# Side-chain replacements in a minibinder against an ArsR family regulator

The target was an ArsR family transcriptional regulator from Sphingomonadaceae.

Target sequence: MTPLHAARERAEEAAEKLRIYAQPQRLMILSLLLEQGEQSVSMIDEATGIGQPALSQQLAELRKASLVTTRRQARQVYYSLADSGTELCVRGIEAVFGAGDLSGLPTGLNSSDGEAAATLPGAAHFARLVGR

Starting binder sequence: SNMSAAEVKRELGELIVELKEVVAAIKEYVREELAGEDDAGDAQDYRNVLRMLDAFEDFLNHAREEYSPEQALAIDRALHYLLLN

Here is the predicted structure of the unmutated complex.
């Protein structure tokens, strides 16, 4: 495993990459693609509820950042995560927000409420945290 | 090697310390950028990154006691990719 000390010298680059992930709507899209695989624009819209024109704007930002790739078929555009690196980043974010960090909210969310909160995707948790 | 459960926990603790150092380095850069940022949109971007990194740090602070190997490995892989690629 590469020593993380050398990686500190690239903190600037890592921070700028994280800016792309740390946008609530973009993270929702990335998390959906991680979990469901390839999706059309209409499937993404229906699942995330982002709506137009914001969805098109966020997808364009993700393409520009090379976090997603596209495939055209029958007048539809399909999106998927661009590479395994993007997948790893989204998995890491989901590990913090989605799997256990609702327990970092040791709220009164009991099993009737807590199970719903415990199964929420990390992107949805993050969006609520930042208010968007 | 004849690694005991205590030795495994110690090495995991060392990894967590390293990951916290990486997070701290990234947070330091973001704080500097936020302090000098006049654009409201860019400032909000940096604040979102800080909130995400705060959550990473909080998770790492508690992972030693109730560690999930899968979760820590996912964070380790994500941070290495961000920093090395």
């Amino acid at each position: 495993m590469t020593p993380l000390h050398a990686a500190r010298e690239r903190a600037e680059e890592a921070a700028e990459k994280l800016r792309i992930y740390a946008q609530p709507q973009r993270l929702m899209i990335l998390s959906l693609l991680l979990e469901q695989g390839e999706q059309s624009v209409s499937m993404i819209d229906e699942a995330t509820g982002i709506g137009q024109p914001a969805l098109s704007q966020q997808l364009a930002e993700l393409r520009k950042a090379s976090l997603v790739t596209t495939r055209r078929q029958a007048r539809q555009v399909y999106y998927s995560l661009a590479d395994s690196g993007t997948e790893l980043c989204v998995r890491g974010i989901e590990a913090v927000f989605g799997a256990g960090d609702l327990s970092g909210l040791p709220t009164g969310l009991n099993s009737s409420d807590g199970e719903a909160a415990a199964t929420l995707p990390g992107a949805a948790h993050f969006a609520r945290l930042v208010g968007r | 090697s004849n690694m005991s459960a205590a030795e495994v926990k110690r090495e995991l603790g060392e990894l967590i310390v390293e990951l916290k150092e990486v997070v701290a380095a990234i947070k330091e850069y973001v704080r500097e950028e936020l302090a000098g940022e006049d654009d409201a949109g860019d400032a909000q971007d940096y604040r979102n990154v800080l909130r995400m990194l705060d959550a990473f740090e909080d998770f790492l602070n508690h992972a030693r006691e109730e560690y999930s190997p899968e979760q820590a490995l996912a964070i380790d892989r994500a941070l290495h990719y961000l920093l090395l690629n």

All structures and binding effects described here were predicted by computation, not measured.

## 1. Ile26→Tyr and Asn48→Tyr

Combining Ile26→Tyr with Asn48→Tyr gave a large predicted loss against the starting design. In binder helix 1, Ile26 had rested on target Ala11, Ala14 and Ala15. In helix 2, Asn48 had hydrogen-bonded to the backbone of target Ala22 and touched Val130. The variant could not be placed reliably, perhaps because one or both sites lacked room for a ring.

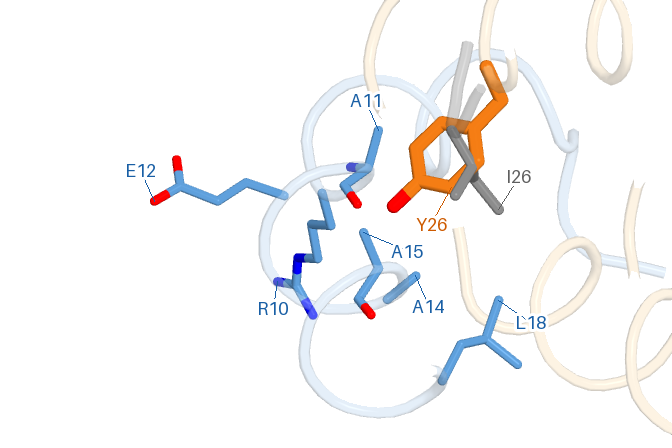
Ile26→Tyr overlaid on the earlier pose near target Ala11, Ala14 and Ala15, with the old side chain gray, the new one orange and target residues blue. Throughout, dashed lines are the polar contacts of just the one model drawn; some don't hold up in repeat predictions, and the text doesn't count them.

## 2. Leu53→Tyr and Ile75→Tyr

Leu53→Tyr with Ile75→Tyr was predicted to be severely damaging. Leu53 in helix 2 had met target Leu18, and Ile75 in helix 3 had met target Val96. No dependable binding arrangement emerged. Larger, partly polar rings may have fitted these aliphatic contacts poorly, although the two effects were not separated.

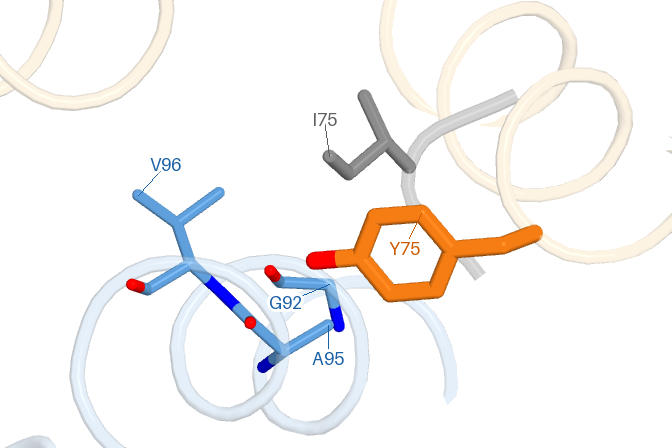
Ile75→Tyr superimposed on the earlier pose, beside target Gly92, Ala95 and Val96.

## 3. Glu18→Met and Ala25→Tyr

The variant carrying Glu18→Met and Ala25→Tyr, both in helix 1, was far inferior by the score. Neither residue at position 18 held a steady target contact. Ala25 had only grazed target Ala11, whereas Tyr25 lay against target Arg8 and hydrogen-bonded to it. These added contacts did not explain the loss.

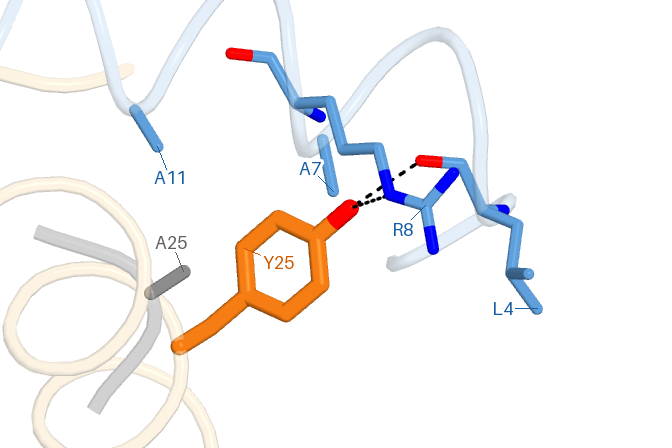
Ala25→Tyr with target Leu4, Ala7, Arg8 and Ala11.

## 4. Met52→Trp

Met52→Trp alone was expected to give a much weaker binder. From helix 2, methionine had reached target Ala22, Ile93 and Phe126; tryptophan instead met Leu18, Ile93 and Phe97. Binder Leu82 gained target Tyr21, but binder Asn48 and Arg51 lost target Val130, and binder Phe56 lost target Ile93. The rigid indole probably displaced neighbouring contacts that flexible methionine had accommodated.

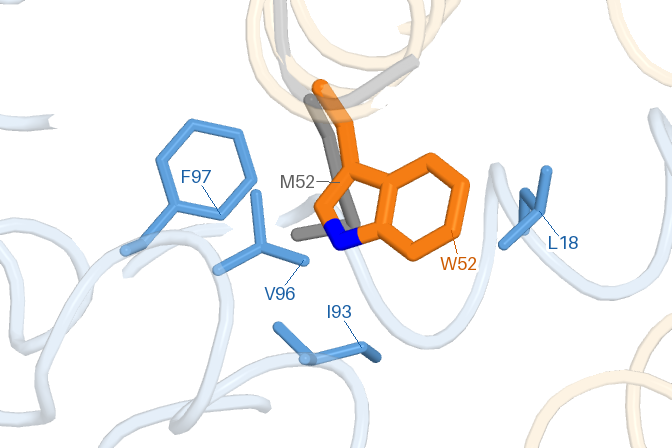
Met52→Trp with target Leu18, Ile93, Val96 and Phe97, the old binder overlaid on the new pose.

## 5. Glu21→Pro and Leu82→Asn

A large predicted loss followed Glu21→Pro and Leu82→Asn. Position 21 had no steady target contact in either form, but proline could have distorted helix 1. Leu82 in helix 3 had spanned target Ala14, Lys17, Leu18 and Cys89, of which asparagine kept only Cys89. Binder Arg51, Phe56 and Ile75 also lost packing. Either helix strain or reduced burial could have contributed.

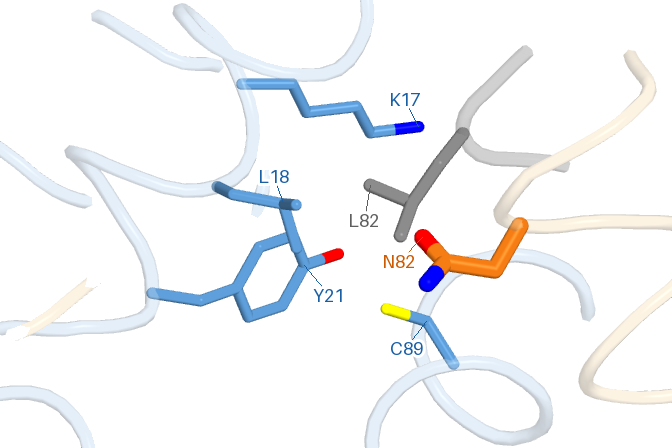
Leu82→Asn with target Lys17, Leu18, Tyr21 and Cys89, the old binder superimposed on the new pose.

## 6. Tyr67→His

Tyr67→His was predicted to be advantageous, and this variant replaced the starting design as the incumbent. Neither side chain at this loop position engaged the target steadily. Elsewhere, binder Phe59 gained packing against target Ala95, while binder Asp45 lost its hydrogen bond to target Gln23. The benefit was presumably indirect, and the contacts did not establish its cause.

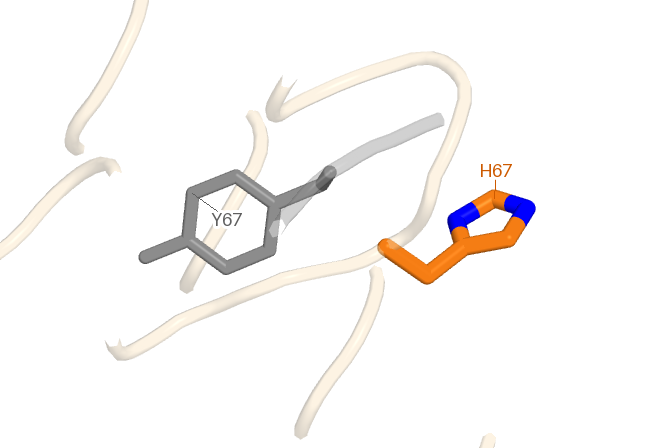
Tyr67→His, with no target residue close enough to be drawn.

## 7. Phe59→Leu and Ala78→Trp

Phe59→Leu together with Ala78→Trp was inferior to the incumbent by the score. Phe59 in helix 2 had covered target Ala95 and Val96, whereas leucine made only glancing contacts. In helix 3, Ala78 had scarcely reached the target, but tryptophan pressed against target Leu18, Gly92, Ile93 and Val96.

The binder shifted. Helix 1 gained contacts with target Leu4 and Arg8, while helix 2 lost hydrogen bonds to target Arg19 and Ala22 and the packing of its Phe56 against target Ile93. The indole may have acted as a wedge, though its effect was not isolated.

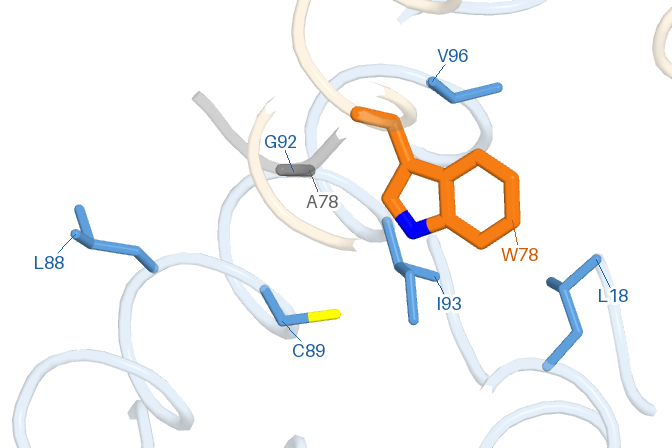
Ala78→Trp among target Leu18, Gly92, Ile93 and Val96.

## 8. Phe59→Met and Leu82→His

Phe59→Met and Leu82→His were predicted to be tolerated, with no clear change, and the incumbent stayed. Met59 kept target Val96 but not Ala95. His82 gave up packing on target Ala14, Lys17 and Leu18, hydrogen-bonded to Tyr21 and, through backbone, to Lys17, and lay against Tyr21, Gly85 and Cys89.

Binder Leu83 moved from target Arg10 to Lys17, Leu18 and Cys89, and binder Asn85 lost its backbone bond to target Lys17. The neighbouring leucine thus appeared to take over much of Leu82's role.

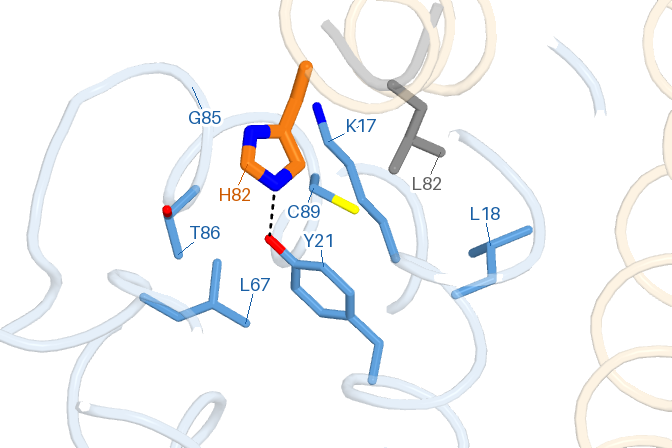
Leu82→His with target Lys17, Leu18, Tyr21, Gly85 and Cys89.

## 9. Met52→Arg and Ala74→Pro

With Met52→Arg and Ala74→Pro, the variant was expected to be a far weaker binder. Met52 had sat among target Ala22, Ile93, Phe97 and Phe126, while Ala74 had only brushed target Gly92 and Ala95. The modelled placement became uncertain. A charge in that nonpolar pocket and a proline within helix 3 were both plausible causes.

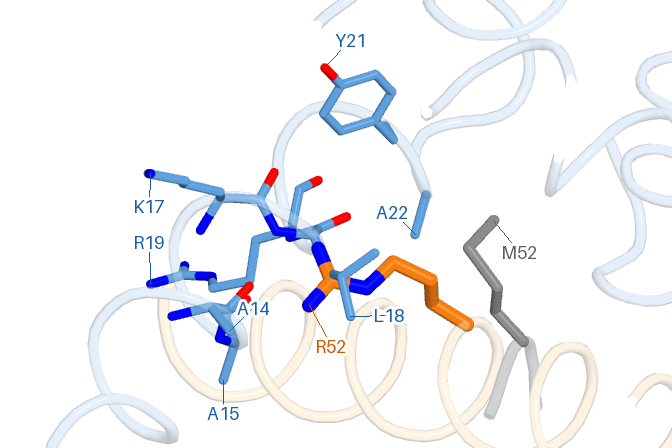
Met52→Arg laid onto the earlier pose, near target Leu18, Tyr21 and Ala22.

## 10. Leu84→Tyr

Leu84→Tyr left the score essentially unchanged and was not retained. At the end of helix 3, leucine had lightly touched target Thr2 and Arg10. Tyrosine packed against Arg10, as aromatic rings often do with arginine, but binder Phe59 lost target Ala95. This peripheral contact brought no evident net benefit.

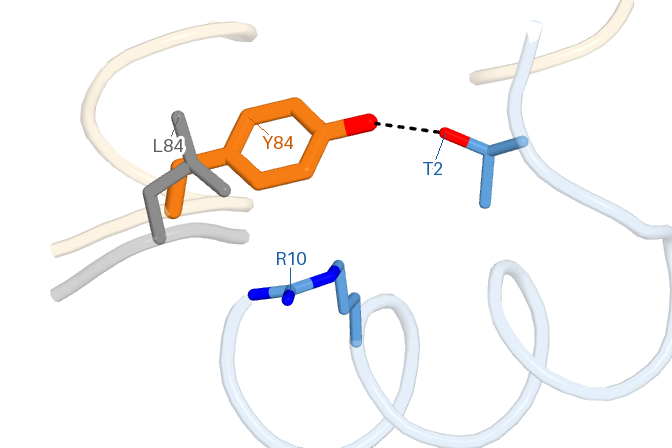
Leu84→Tyr beside target Thr2 and Arg10.

## 11. Leu15→Met

Leu15→Met was predicted to be neutral, so the incumbent remained. Leu15 in helix 1 had only skimmed target Met1, and the new methionine had no steady target contact. Exchanging similar hydrophobic residues at the margin apparently mattered little.

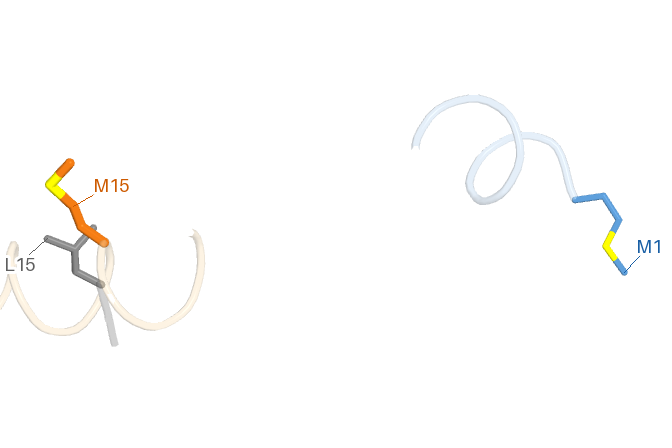
Leu15→Met near target Met1.

## 12. Asp45→Lys and Asn48→Glu

The helix 2 replacements Asp45→Lys and Asn48→Glu produced a large predicted loss. Asp45 had formed a salt bridge with target Arg19, and Asn48 had bonded to the backbone of target Ala22 while touching Val130. No trustworthy pose was obtained. Lysine would put like charges together, and glutamate cannot donate the hydrogen bond that an amide can, so either may have been responsible.

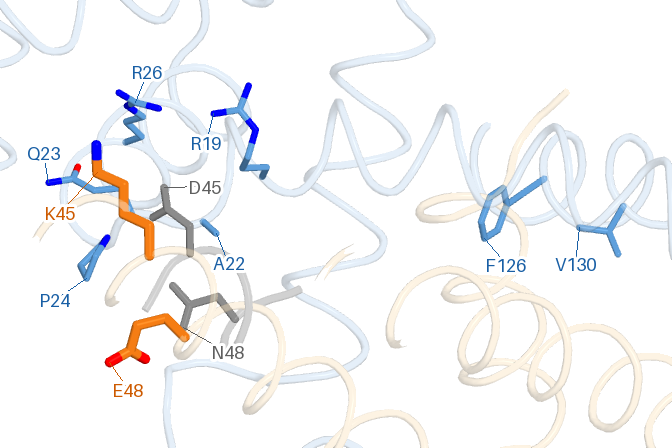
Asp45→Lys and Asn48→Glu near target Arg19, Ala22, Gln23 and Val130.

## 13. Asp45→Pro

Asp45→Pro alone was predicted to be damaging. The salt bridge to target Arg19 gave way to faint contact with Arg19 and Gln23. Binder Asp42 also lost its salt bridge to that arginine, binder Tyr46 lost its hydrogen bond to it, and binder Phe59 lost target Ala95. Together with the preceding variant, this suggested that an acid here supported the network around target Arg19, although proline may also have disturbed helix 2.

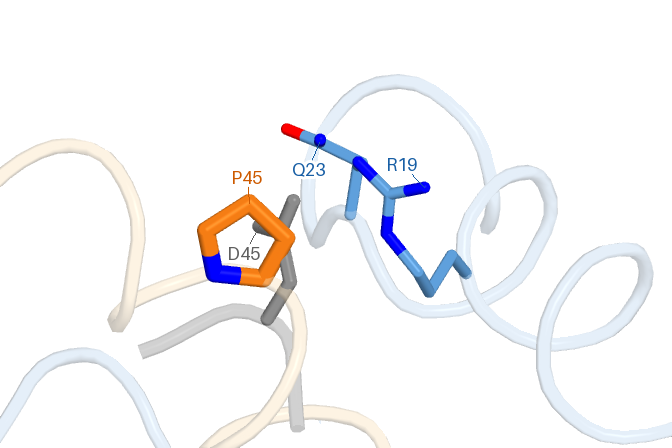
Asp45→Pro facing target Arg19 and Gln23.

## 14. Arg77→Glu and Leu82→Tyr

By the score, Arg77→Glu with Leu82→Tyr in helix 3 fell far below the incumbent. Arg77 had lain along target Leu88, which the shorter glutamate hardly reached. Tyr82 met target Tyr21 and Cys89 but relinquished Ala14, Lys17 and Leu18. Binder Asp45 regained its bond to target Gln23, while binder Arg51 and Phe59 lost target Leu129 and Ala95, respectively. Unlike in the His82 variant, Leu83 did not take up the vacated contacts, which may partly explain the difference.

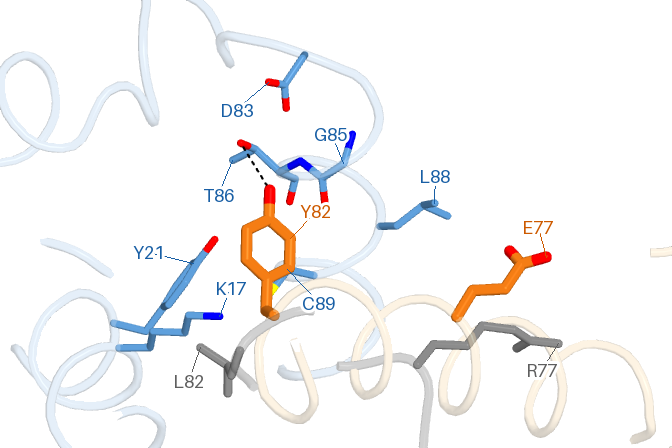
Arg77→Glu and Leu82→Tyr with target Lys17, Tyr21, Leu88 and Cys89.

## 15. Phe56→Asp

Phe56→Asp was expected to yield a much weaker binder. The ring had extended from helix 2 onto target Ile93 and Val96, and with aspartate the complex could not be modelled with confidence. Putting a small charged group in place of this hydrophobic contact was the likely cause.

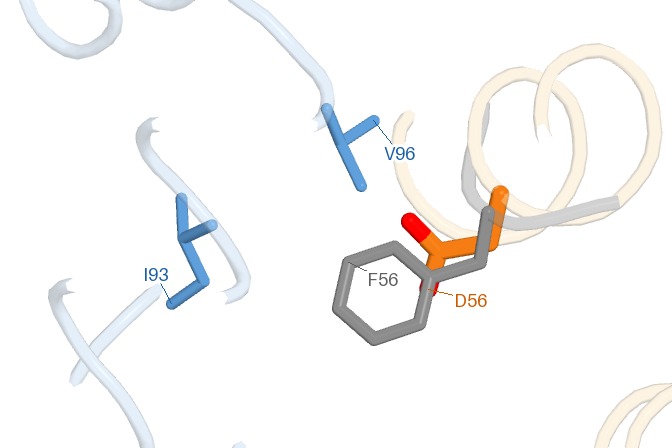
Phe56→Asp overlaid on the earlier pose, next to target Ile93 and Val96.

## 16. Phe59→Met and Leu83→His

Pairing Phe59→Met with Leu83→His was predicted to be strongly damaging. Met59 again kept only target Val96. Leu83 in helix 3 had packed against target Arg10 and made a backbone hydrogen bond with it, whereas histidine merely brushed Arg10 and Lys17. Binder Leu82 gained target Tyr21, and binder Arg77 lost target Leu88. Because Met59 had been tolerated alongside His82, His83 was the likelier cause, though it was not tested alone.

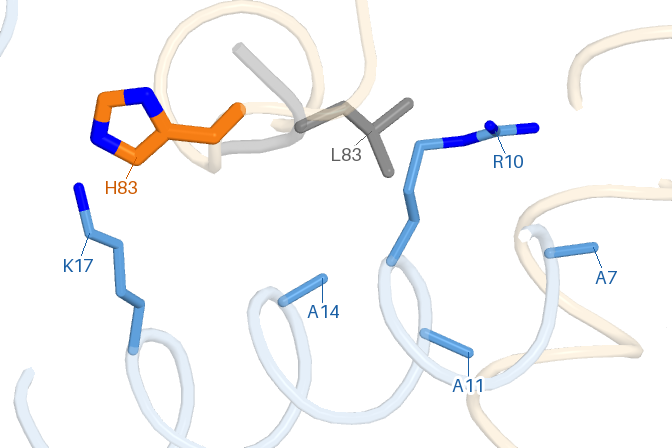
Leu83→His with target Arg10, Ala14 and Lys17.

## 17. Ala55→Gly and Ala78→Val

Ala55→Gly with Ala78→Val gave a predicted gain, and the variant became the incumbent, retaining His67. In helix 2, glycine largely surrendered alanine's contact with target Phe97. Val78 packed against target Cys89, which alanine had only grazed, and binder Arg51 gained target Phe126. Valine may have filled a small gap without the shift seen in the Trp78 variant, but neither replacement could be credited separately.

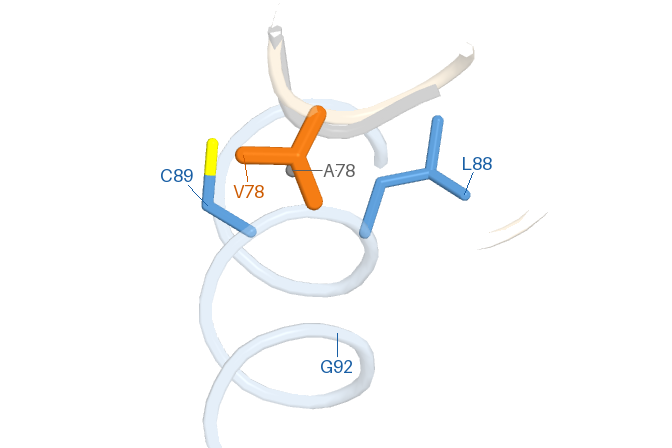
Ala78→Val beside target Leu88, Cys89 and Gly92.

## 18. Ala25→Glu

Ala25→Glu was predicted to be tolerated without clear benefit and was not carried forward. Alanine had brushed target Arg8 and Ala11, and glutamate similarly brushed target Ala7 and Ala11. No salt bridge with target Arg8 formed, consistent with a marginal role for this helix 1 side chain.

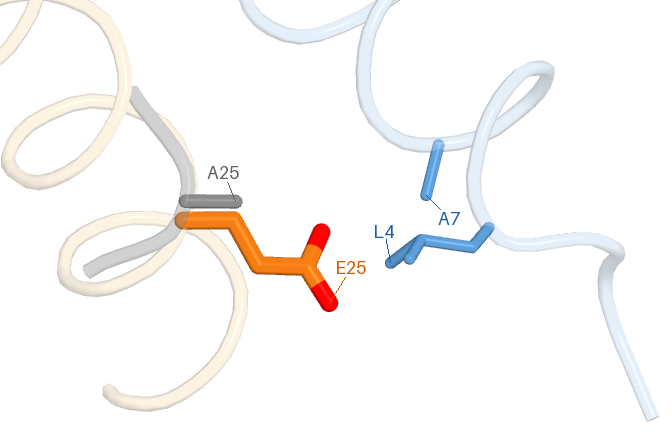
Ala25→Glu near target Leu4 and Ala7.

## Final design and interface requirements

The best design was variant 17, carrying Ala55→Gly, Tyr67→His and Ala78→Val. It was superior to the starting design by the score, and its interface was modelled with confidence.

Final binder sequence: SNMSAAEVKRELGELIVELKEVVAAIKEYVREELAGEDDAGDAQDYRNVLRMLDGFEDFLNHAREEHSPEQALAIDRVLHYLLLN

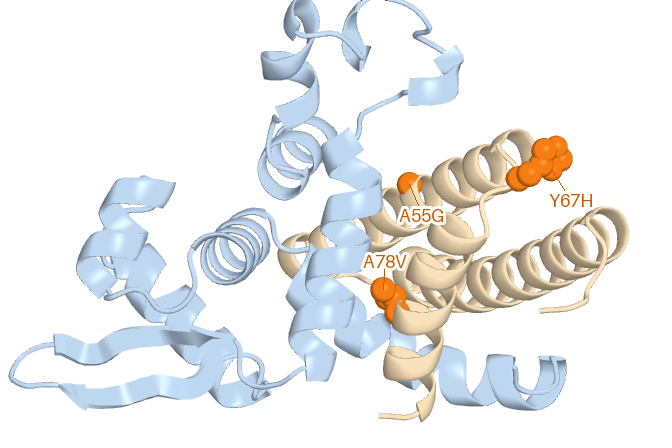
The final complex, with the target pale blue, the binder pale orange and side chains that differ from the start as orange spheres.

The predictions favored a closely fitted hydrophobic centre. The clearest evidence was for flexible Met52 against target Ala22, Ile93, Phe97 and Phe126, and for nonpolar Phe56 against target Ile93 and Val96. Aliphatic binder residues Ile26, Val49 and Leu53 covered the target's Ala11 to Arg19 stretch, although none was varied alone. Binder Phe59 covered target Ala95 and Val96, and methionine could substitute in one context.

Beside this centre, the predictions favored acidic Asp45, joined by binder Asp42 and Tyr46, around target Arg19. Binder Asn48 and Arg51 lined the target's C-terminal segment near Val130, and both variants that enlarged Asn48 fared poorly. In helix 3, the preferred arrangement had a modest nonpolar residue at position 78 facing target Cys89, and leucines at 82 and 83 against target Arg10, Ala14, Lys17 and Leu18. His82 was tolerated when Leu83 moved into its place.

The predictions disfavored charges in the hydrophobic centre, bulky rings at snug sites, prolines within helices and loss of the acid at position 45. Extra contacts at the rim gave no predicted advantage in the variants that made them, so preserving the central packing and the network around target Arg19 appeared to matter more than enlarging the interface.